The binder covers a patch of a bacterial addiction module antitoxin where two helices lie beside strands of a sheet. Greasy side chains share this surface with lysines, an arginine and glutamates.

Target sequence: MPYKIIPTPEFIKNVKNLRKKFKNIKTDIENLSLKLENNPTIGTKLSTNTYKIRLKNSDINKGKSGGYRVITYIVNQQNEIILLTIYAKSNQEIITDSEIEKLIDNTNN

Starting binder, a nanobody: QLQLVESGGGLVQAGGSMRLSCAASRNVALYTMGWHRQAPGKQRELVAKIWLVFPDYADSVKGRFTISRDNTKNTVYLQMNSLKVEDTAVYYCAATPLSTGQTYWGQGTQVTVSS

Co-folded model of the target and the binder:
Amino acid sequence: MPYKIIPTPEFIKNVKNLRKKFKNIKTDIENLSLKLENNPTIGTKLSTNTYKIRLKNSDINKGKSGGYRVITYIVNQQNEIILLTIYAKSNQEIITDSEIEKLIDNTNN
Amino acid sequence: QLQLVESGGGLVQAGGSMRLSCAASRNVALYTMGWHRQAPGKQRELVAKIWLVFPDYADSVKGRFTISRDNTKNTVYLQMNSLKVEDTAVYYCAATPLSTGQTYWGQGTQVTVSS
């Protein structure tokens, strides 16, 4: 069974903001979503069930290192991949462990 | 098994407004959600679709109809303004997962625009 991909309100808010500057972000996220459904562990492992994905930004002439970052959280018992956040590297160089923990805590009841 | 339940159809005078809703039985946040319509004797046609925050509209409804979604309720909406007699049709909710491309359909709701 492919994993269900669940965007958070934070992820959706950031996409709304990013689409103002980057007109092809829809296609970039579509491509990521297809890859994630079949391979939930794409990217660099940050902690248990948490990954950082370097996503190409089709609106700039740079590879994945200069594009977007997507933080995922995998809920294996539910076959779910939570898209915690997305940011452009040009707008934010790093995401701290504290920020990630806060995002994960917001997905829990 | 994804189930889609439309509501909000009915009779409305030309120039009026109506809002359709479609509730999905499970998470559809990454599905393309949409509305199609079929008038008597015509083929089913796309009216509007939305993926994440990216809507697309048929030319015949641009500026009059607005598609939106509420992922917390697994529900998609079609706000129809400035209705015309030619908008009379059965309206179907559609949900298409990106990975398979296989569309799930609702049962349809009748919209009738009287002059």

Numbering runs sequentially along each chain rather than following an antibody scheme. All structures and binding changes here are computed predictions, not observations.

We begin in the binder's CDR2 loop. For the W51D variant, the predicted strength of binding shrinks sharply. The tryptophan lies against the target's K26, I29 and E30, whereas with aspartate the binder has no reliable placement. A short, charged group is probably a poor substitute for that broad ring.

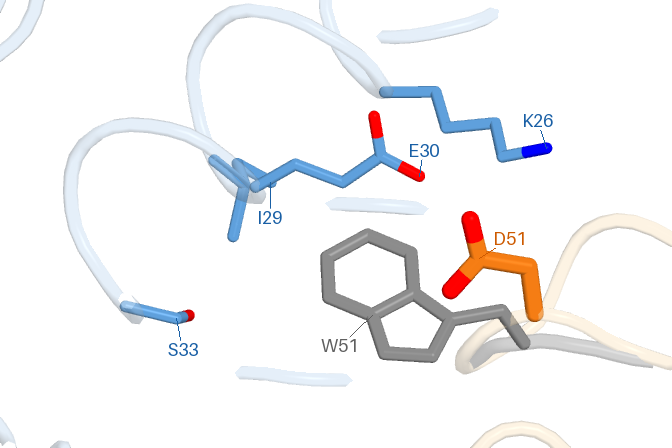
W51D laid onto the earlier pose, with the old side chain gray, the new one orange and target K26, I29, E30 and S33 blue. Here and below, any dashes link polar atoms that lie close in one sampled model; a bond that most other predictions lack is treated as absent in the text.

Here's my read on W51E: probably a large loss in predicted affinity. Glutamate reaches one carbon farther than aspartate, but again no convincing complex emerges. Its charge may be unwelcome beside the target's E30.

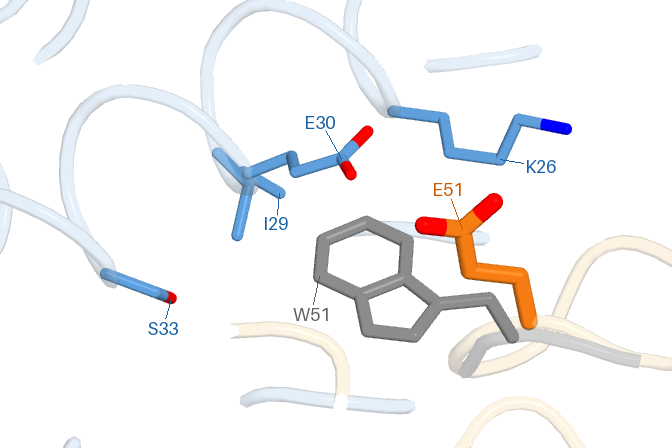
W51E with target K26, I29, E30 and S33.

N27Y with V53D is about binding-neutral in the model. In CDR1, the asparagine only grazes target I5 and I6, while tyrosine rests on K4 and I5 and hydrogen-bonds to the I5 backbone. In CDR2, aspartate gives up valine's hold on target K16 and R19. The binder shifts, and gains may offset losses. Neither substitution is kept.

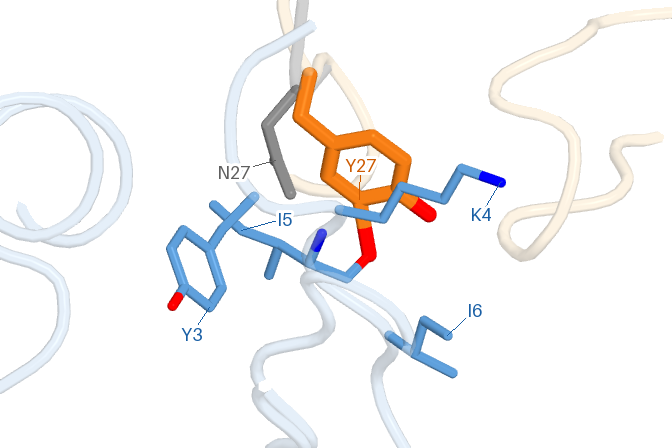
N27Y, with the old binder laid onto the new pose, beside target Y3, K4, I5 and I6.

Were the binder to take on R26Q, the expected result would be an improvement in binding. Neither arginine nor glutamine at this CDR1 position touches the target consistently, so the contacts offer no explanation. This becomes the best design so far.

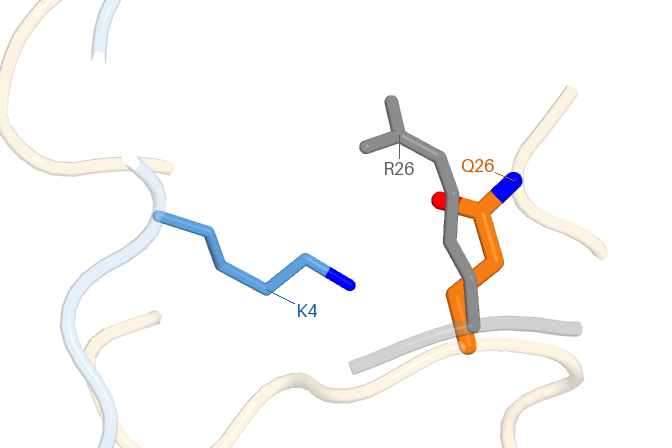
R26Q with target K4.

With W51F, the modelled binder may well bind the target far less avidly. Phenylalanine still meets target K26, I29 and E30. Elsewhere, binder D56 gains a salt bridge to target K26, and binder L52 leaves target V15. These changes hardly explain so large a drop, though the smaller ring may cover the helix less fully.

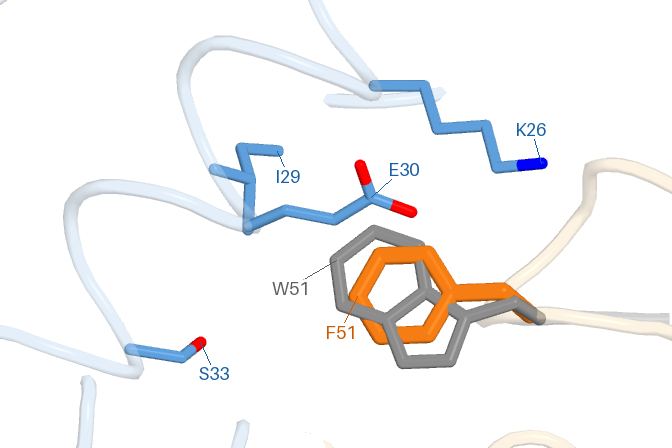
W51F with target K26, I29, E30 and S33.

In silico, F54V with S99N should greatly lower affinity for the target. Valine loses the phenylalanine's seat among target V15, R19, I25 and K26. In CDR3, asparagine trades serine's hydrogen bond to target E37 for glancing contacts, and the binder moves. Either substitution could be responsible.

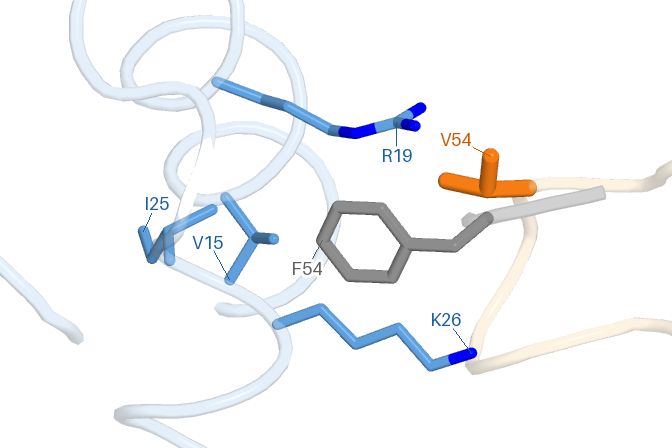
F54V with target V15, R19, I25 and K26.

For W51D, now on the R26Q background, the computed strength of binding falls steeply. Once again, removing the ring from target K26, I29 and E30 leaves the binder without a dependable docking position.

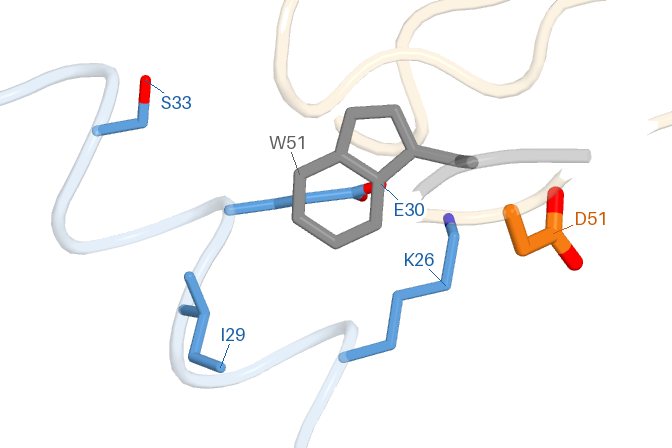
W51D with target K26, I29, E30 and S33.

My read on L30K with S99R: probably a large loss in predicted affinity. Leucine sits on target I5 and P7 and serine bonds to target E37, but the variant cannot be placed with any certainty. A charge on that nonpolar strand surface could be costly, although the arginine may also contribute.

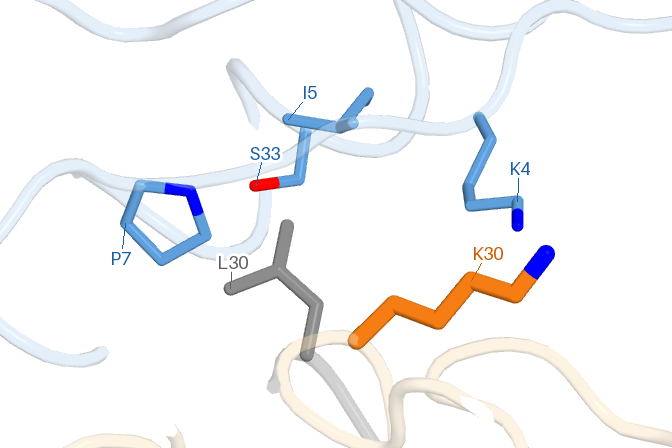
L30K laid onto the earlier pose, with target K4, I5, P7 and S33.

W51R is a heavy loss for predicted binding. Arginine could in principle pair with target E30, yet no trustworthy complex forms. Both signs of charge fare badly here, suggesting that the surface around target I29 needs tryptophan's large, flat face.

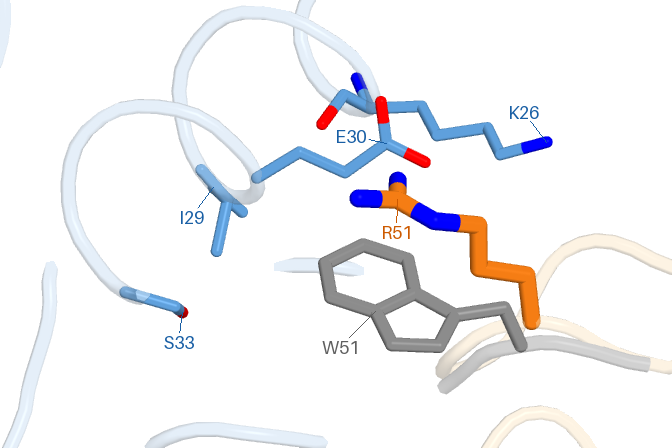
W51R laid onto the earlier pose, with target K26, I29, E30 and S33.

Were the binder to take on N27F and L30G, the result would be little change in modelled binding. Binder residue 27 goes from leaning on target K4 to making a backbone hydrogen bond with it and resting on I6. Glycine keeps only a trace of leucine's contact with target I5 and P7. One change may compensate for the other, and the pair is set aside.

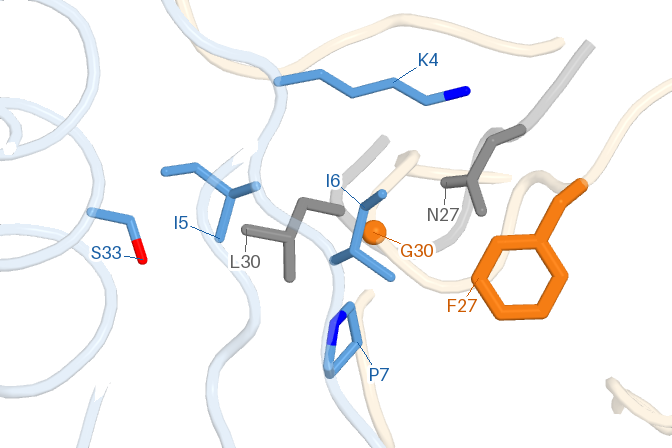
N27F and L30G with target K4, I5, I6, P7 and S33.

With A29S and F54W, the binder may well bind more avidly, according to the prediction. Serine touches target P7 as alanine does, and tryptophan keeps phenylalanine's partners, target V15, R19, I25 and K26. Binder L52 moves from target V15 to I12. The larger ring may fill the space between the helices better, but its effect cannot be separated from the serine's. Both join R26Q in the best design so far.

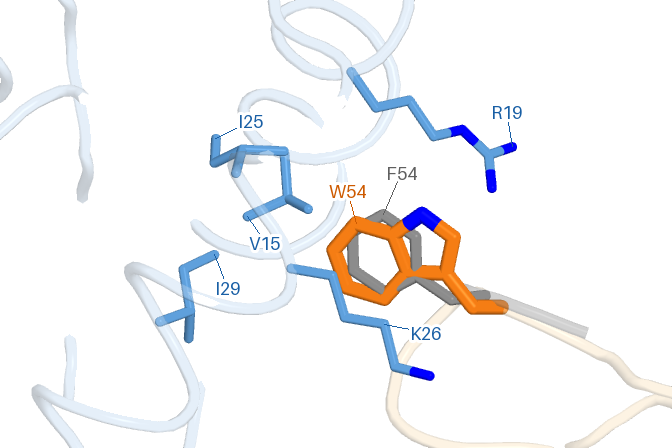
F54W with target V15, R19, I25, K26 and I29.

In silico, L98R should lower affinity for the target. This CDR3 leucine lies against target E30 and L34. Arginine forms a salt bridge with E30 but leaves L34, while binder L52 loses target I12 and I29. The charge pair apparently does not repay the lost nonpolar packing.

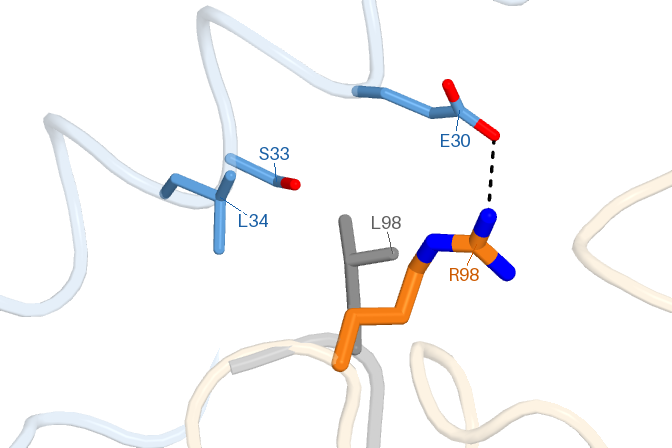
L98R with target E30, S33 and L34.

For the L98Q variant, the predicted strength of binding shrinks. Glutamine stays against target L34 and hydrogen-bonds to S33, but no longer rests on E30. As with arginine, a new polar interaction seems worth less than leucine's greasy fit against this helix.

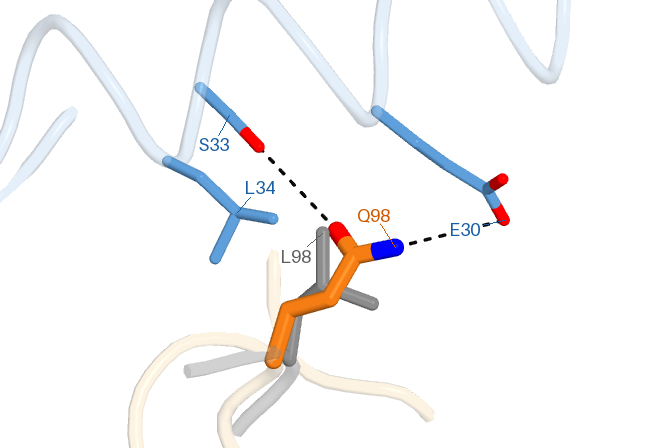
L98Q with target E30, S33 and L34.

Here's my read on W54F with L98S: probably a large loss in computed affinity. The restored phenylalanine meets the same target residues as tryptophan, while serine only brushes target L34 and loses E30. Both side chains get smaller, and both may weaken the packing.

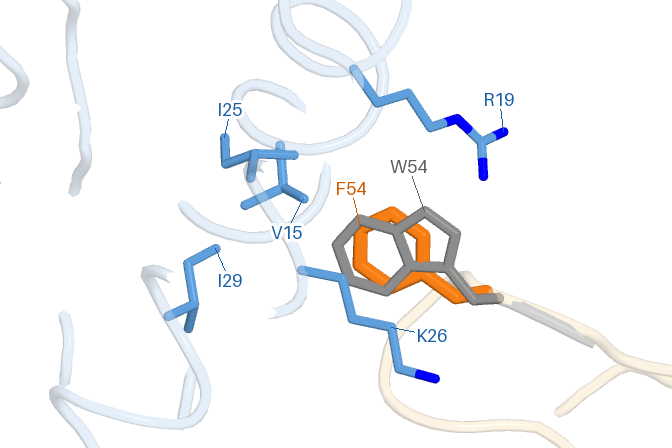
W54F with target V15, R19, I25, K26 and I29.

L30A with S99R is a predicted loss for binding. Alanine keeps target I5 but loses P7, and arginine lies against target P2 in place of serine's hydrogen bond to E37. Binder W54 also slips off target R19, so the cost may be spread across the interface.

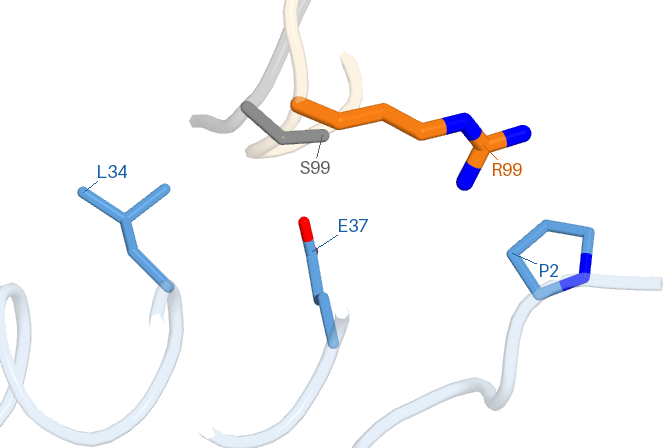
S99R with target P2, L34 and E37.

Were the binder to take on L30F, the result would be an improvement in predicted binding. Phenylalanine retains leucine's contacts with target I5 and P7 and extends to S33 and L83, plausibly filling the space between sheet and helix. Binder N27 gains a backbone hydrogen bond to target K4, though binder L52 loses some packing. L30F is carried into the best design so far.

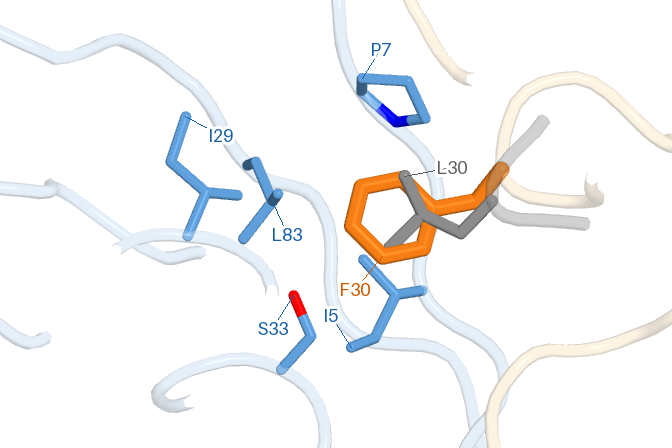
L30F with target I5, P7, I29, S33 and L83.

With S29F, the binder is expected to hold the target much less avidly. Phenylalanine touches target P7 just as serine does, but the backbone bond from binder N27 to target K4 disappears. The extra bulk may nudge CDR1 away from the strand.

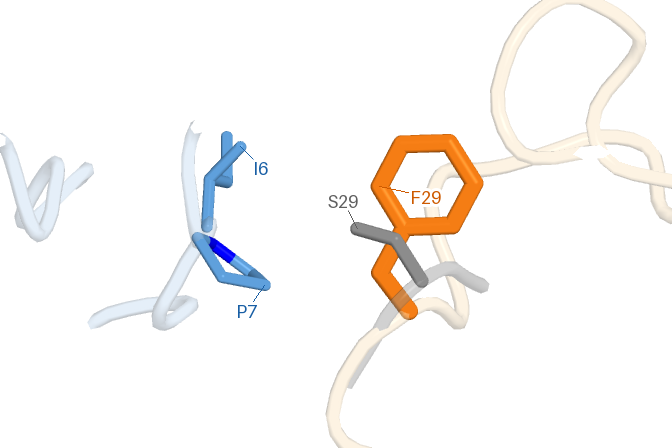
S29F with target I6 and P7.

In silico, W54Y with S99T should sharply lower affinity. Tyrosine leaves the tryptophan's site for target I12 and K16, hydrogen-bonding to the I12 backbone, and threonine bonds to target E30 instead of E37. The whole binder shifts, taking its S29 off target P7. The new hydrogen bonds apparently cannot replace the earlier fit.

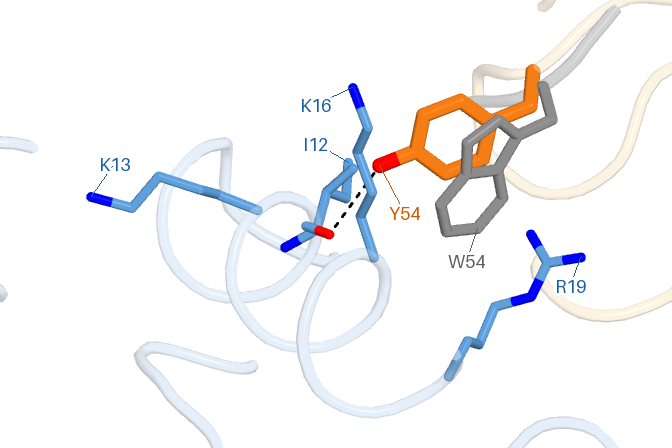
W54Y, with the old binder laid onto the new pose, beside target I12, K13, K16 and R19.

For the Y31F variant, the predicted strength of binding persists. The CDR1 tyrosine leans on target K4, whereas phenylalanine, lacking the hydroxyl, makes no lasting contact. That interaction seems to matter little, and the tyrosine stays.

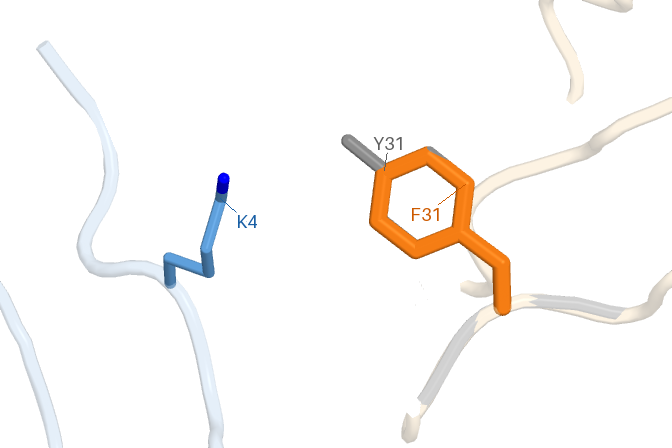
Y31F with target K4.

The best design overall carries R26Q, A29S, L30F and F54W. It is predicted to bind far better than the starting nanobody, with a confidently modelled interface.

Its sequence: QLQLVESGGGLVQAGGSMRLSCAASQNVSFYTMGWHRQAPGKQRELVAKIWLVWPDYADSVKGRFTISRDNTKNTVYLQMNSLKVEDTAVYYCAATPLSTGQTYWGQGTQVTVSS

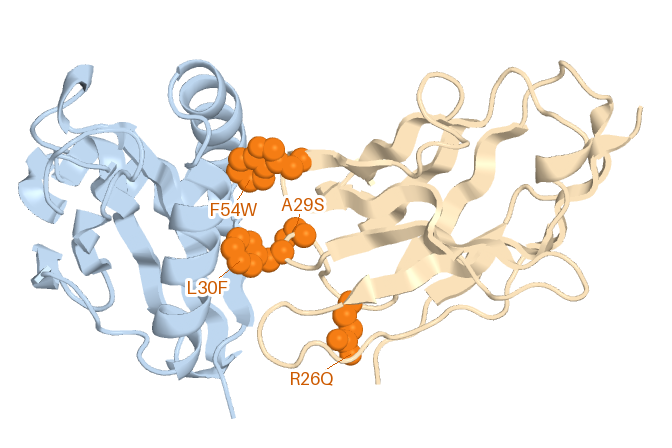
The whole final complex, with the target pale blue, the binder pale orange and the side chains that differ from the start as orange spheres.

The predictions favor a binder that covers this target with large aromatic rings. Binder W51 lies over target K26, I29 and E30, and even phenylalanine is a poor replacement. Binder F30 spans target I5, P7, S33 and L83. Binder position 54 suits phenylalanine or tryptophan against target V15, R19, I25 and K26, with tryptophan's apparent advantage seen only alongside another substitution.

Around those rings, the favored binder keeps leucine at 98 against target L34 and a small residue at 29 beside target P7. It also keeps serine at 99 for target E37 and valine at 53 for target K16 and R19, though neither is tested alone. Glutamine at binder position 26 helps for reasons the contacts do not reveal. The predictions argue against charge or a smaller ring at binder position 51, bulk at 29, and trading the nonpolar packing at 98 for a salt bridge or hydrogen bond.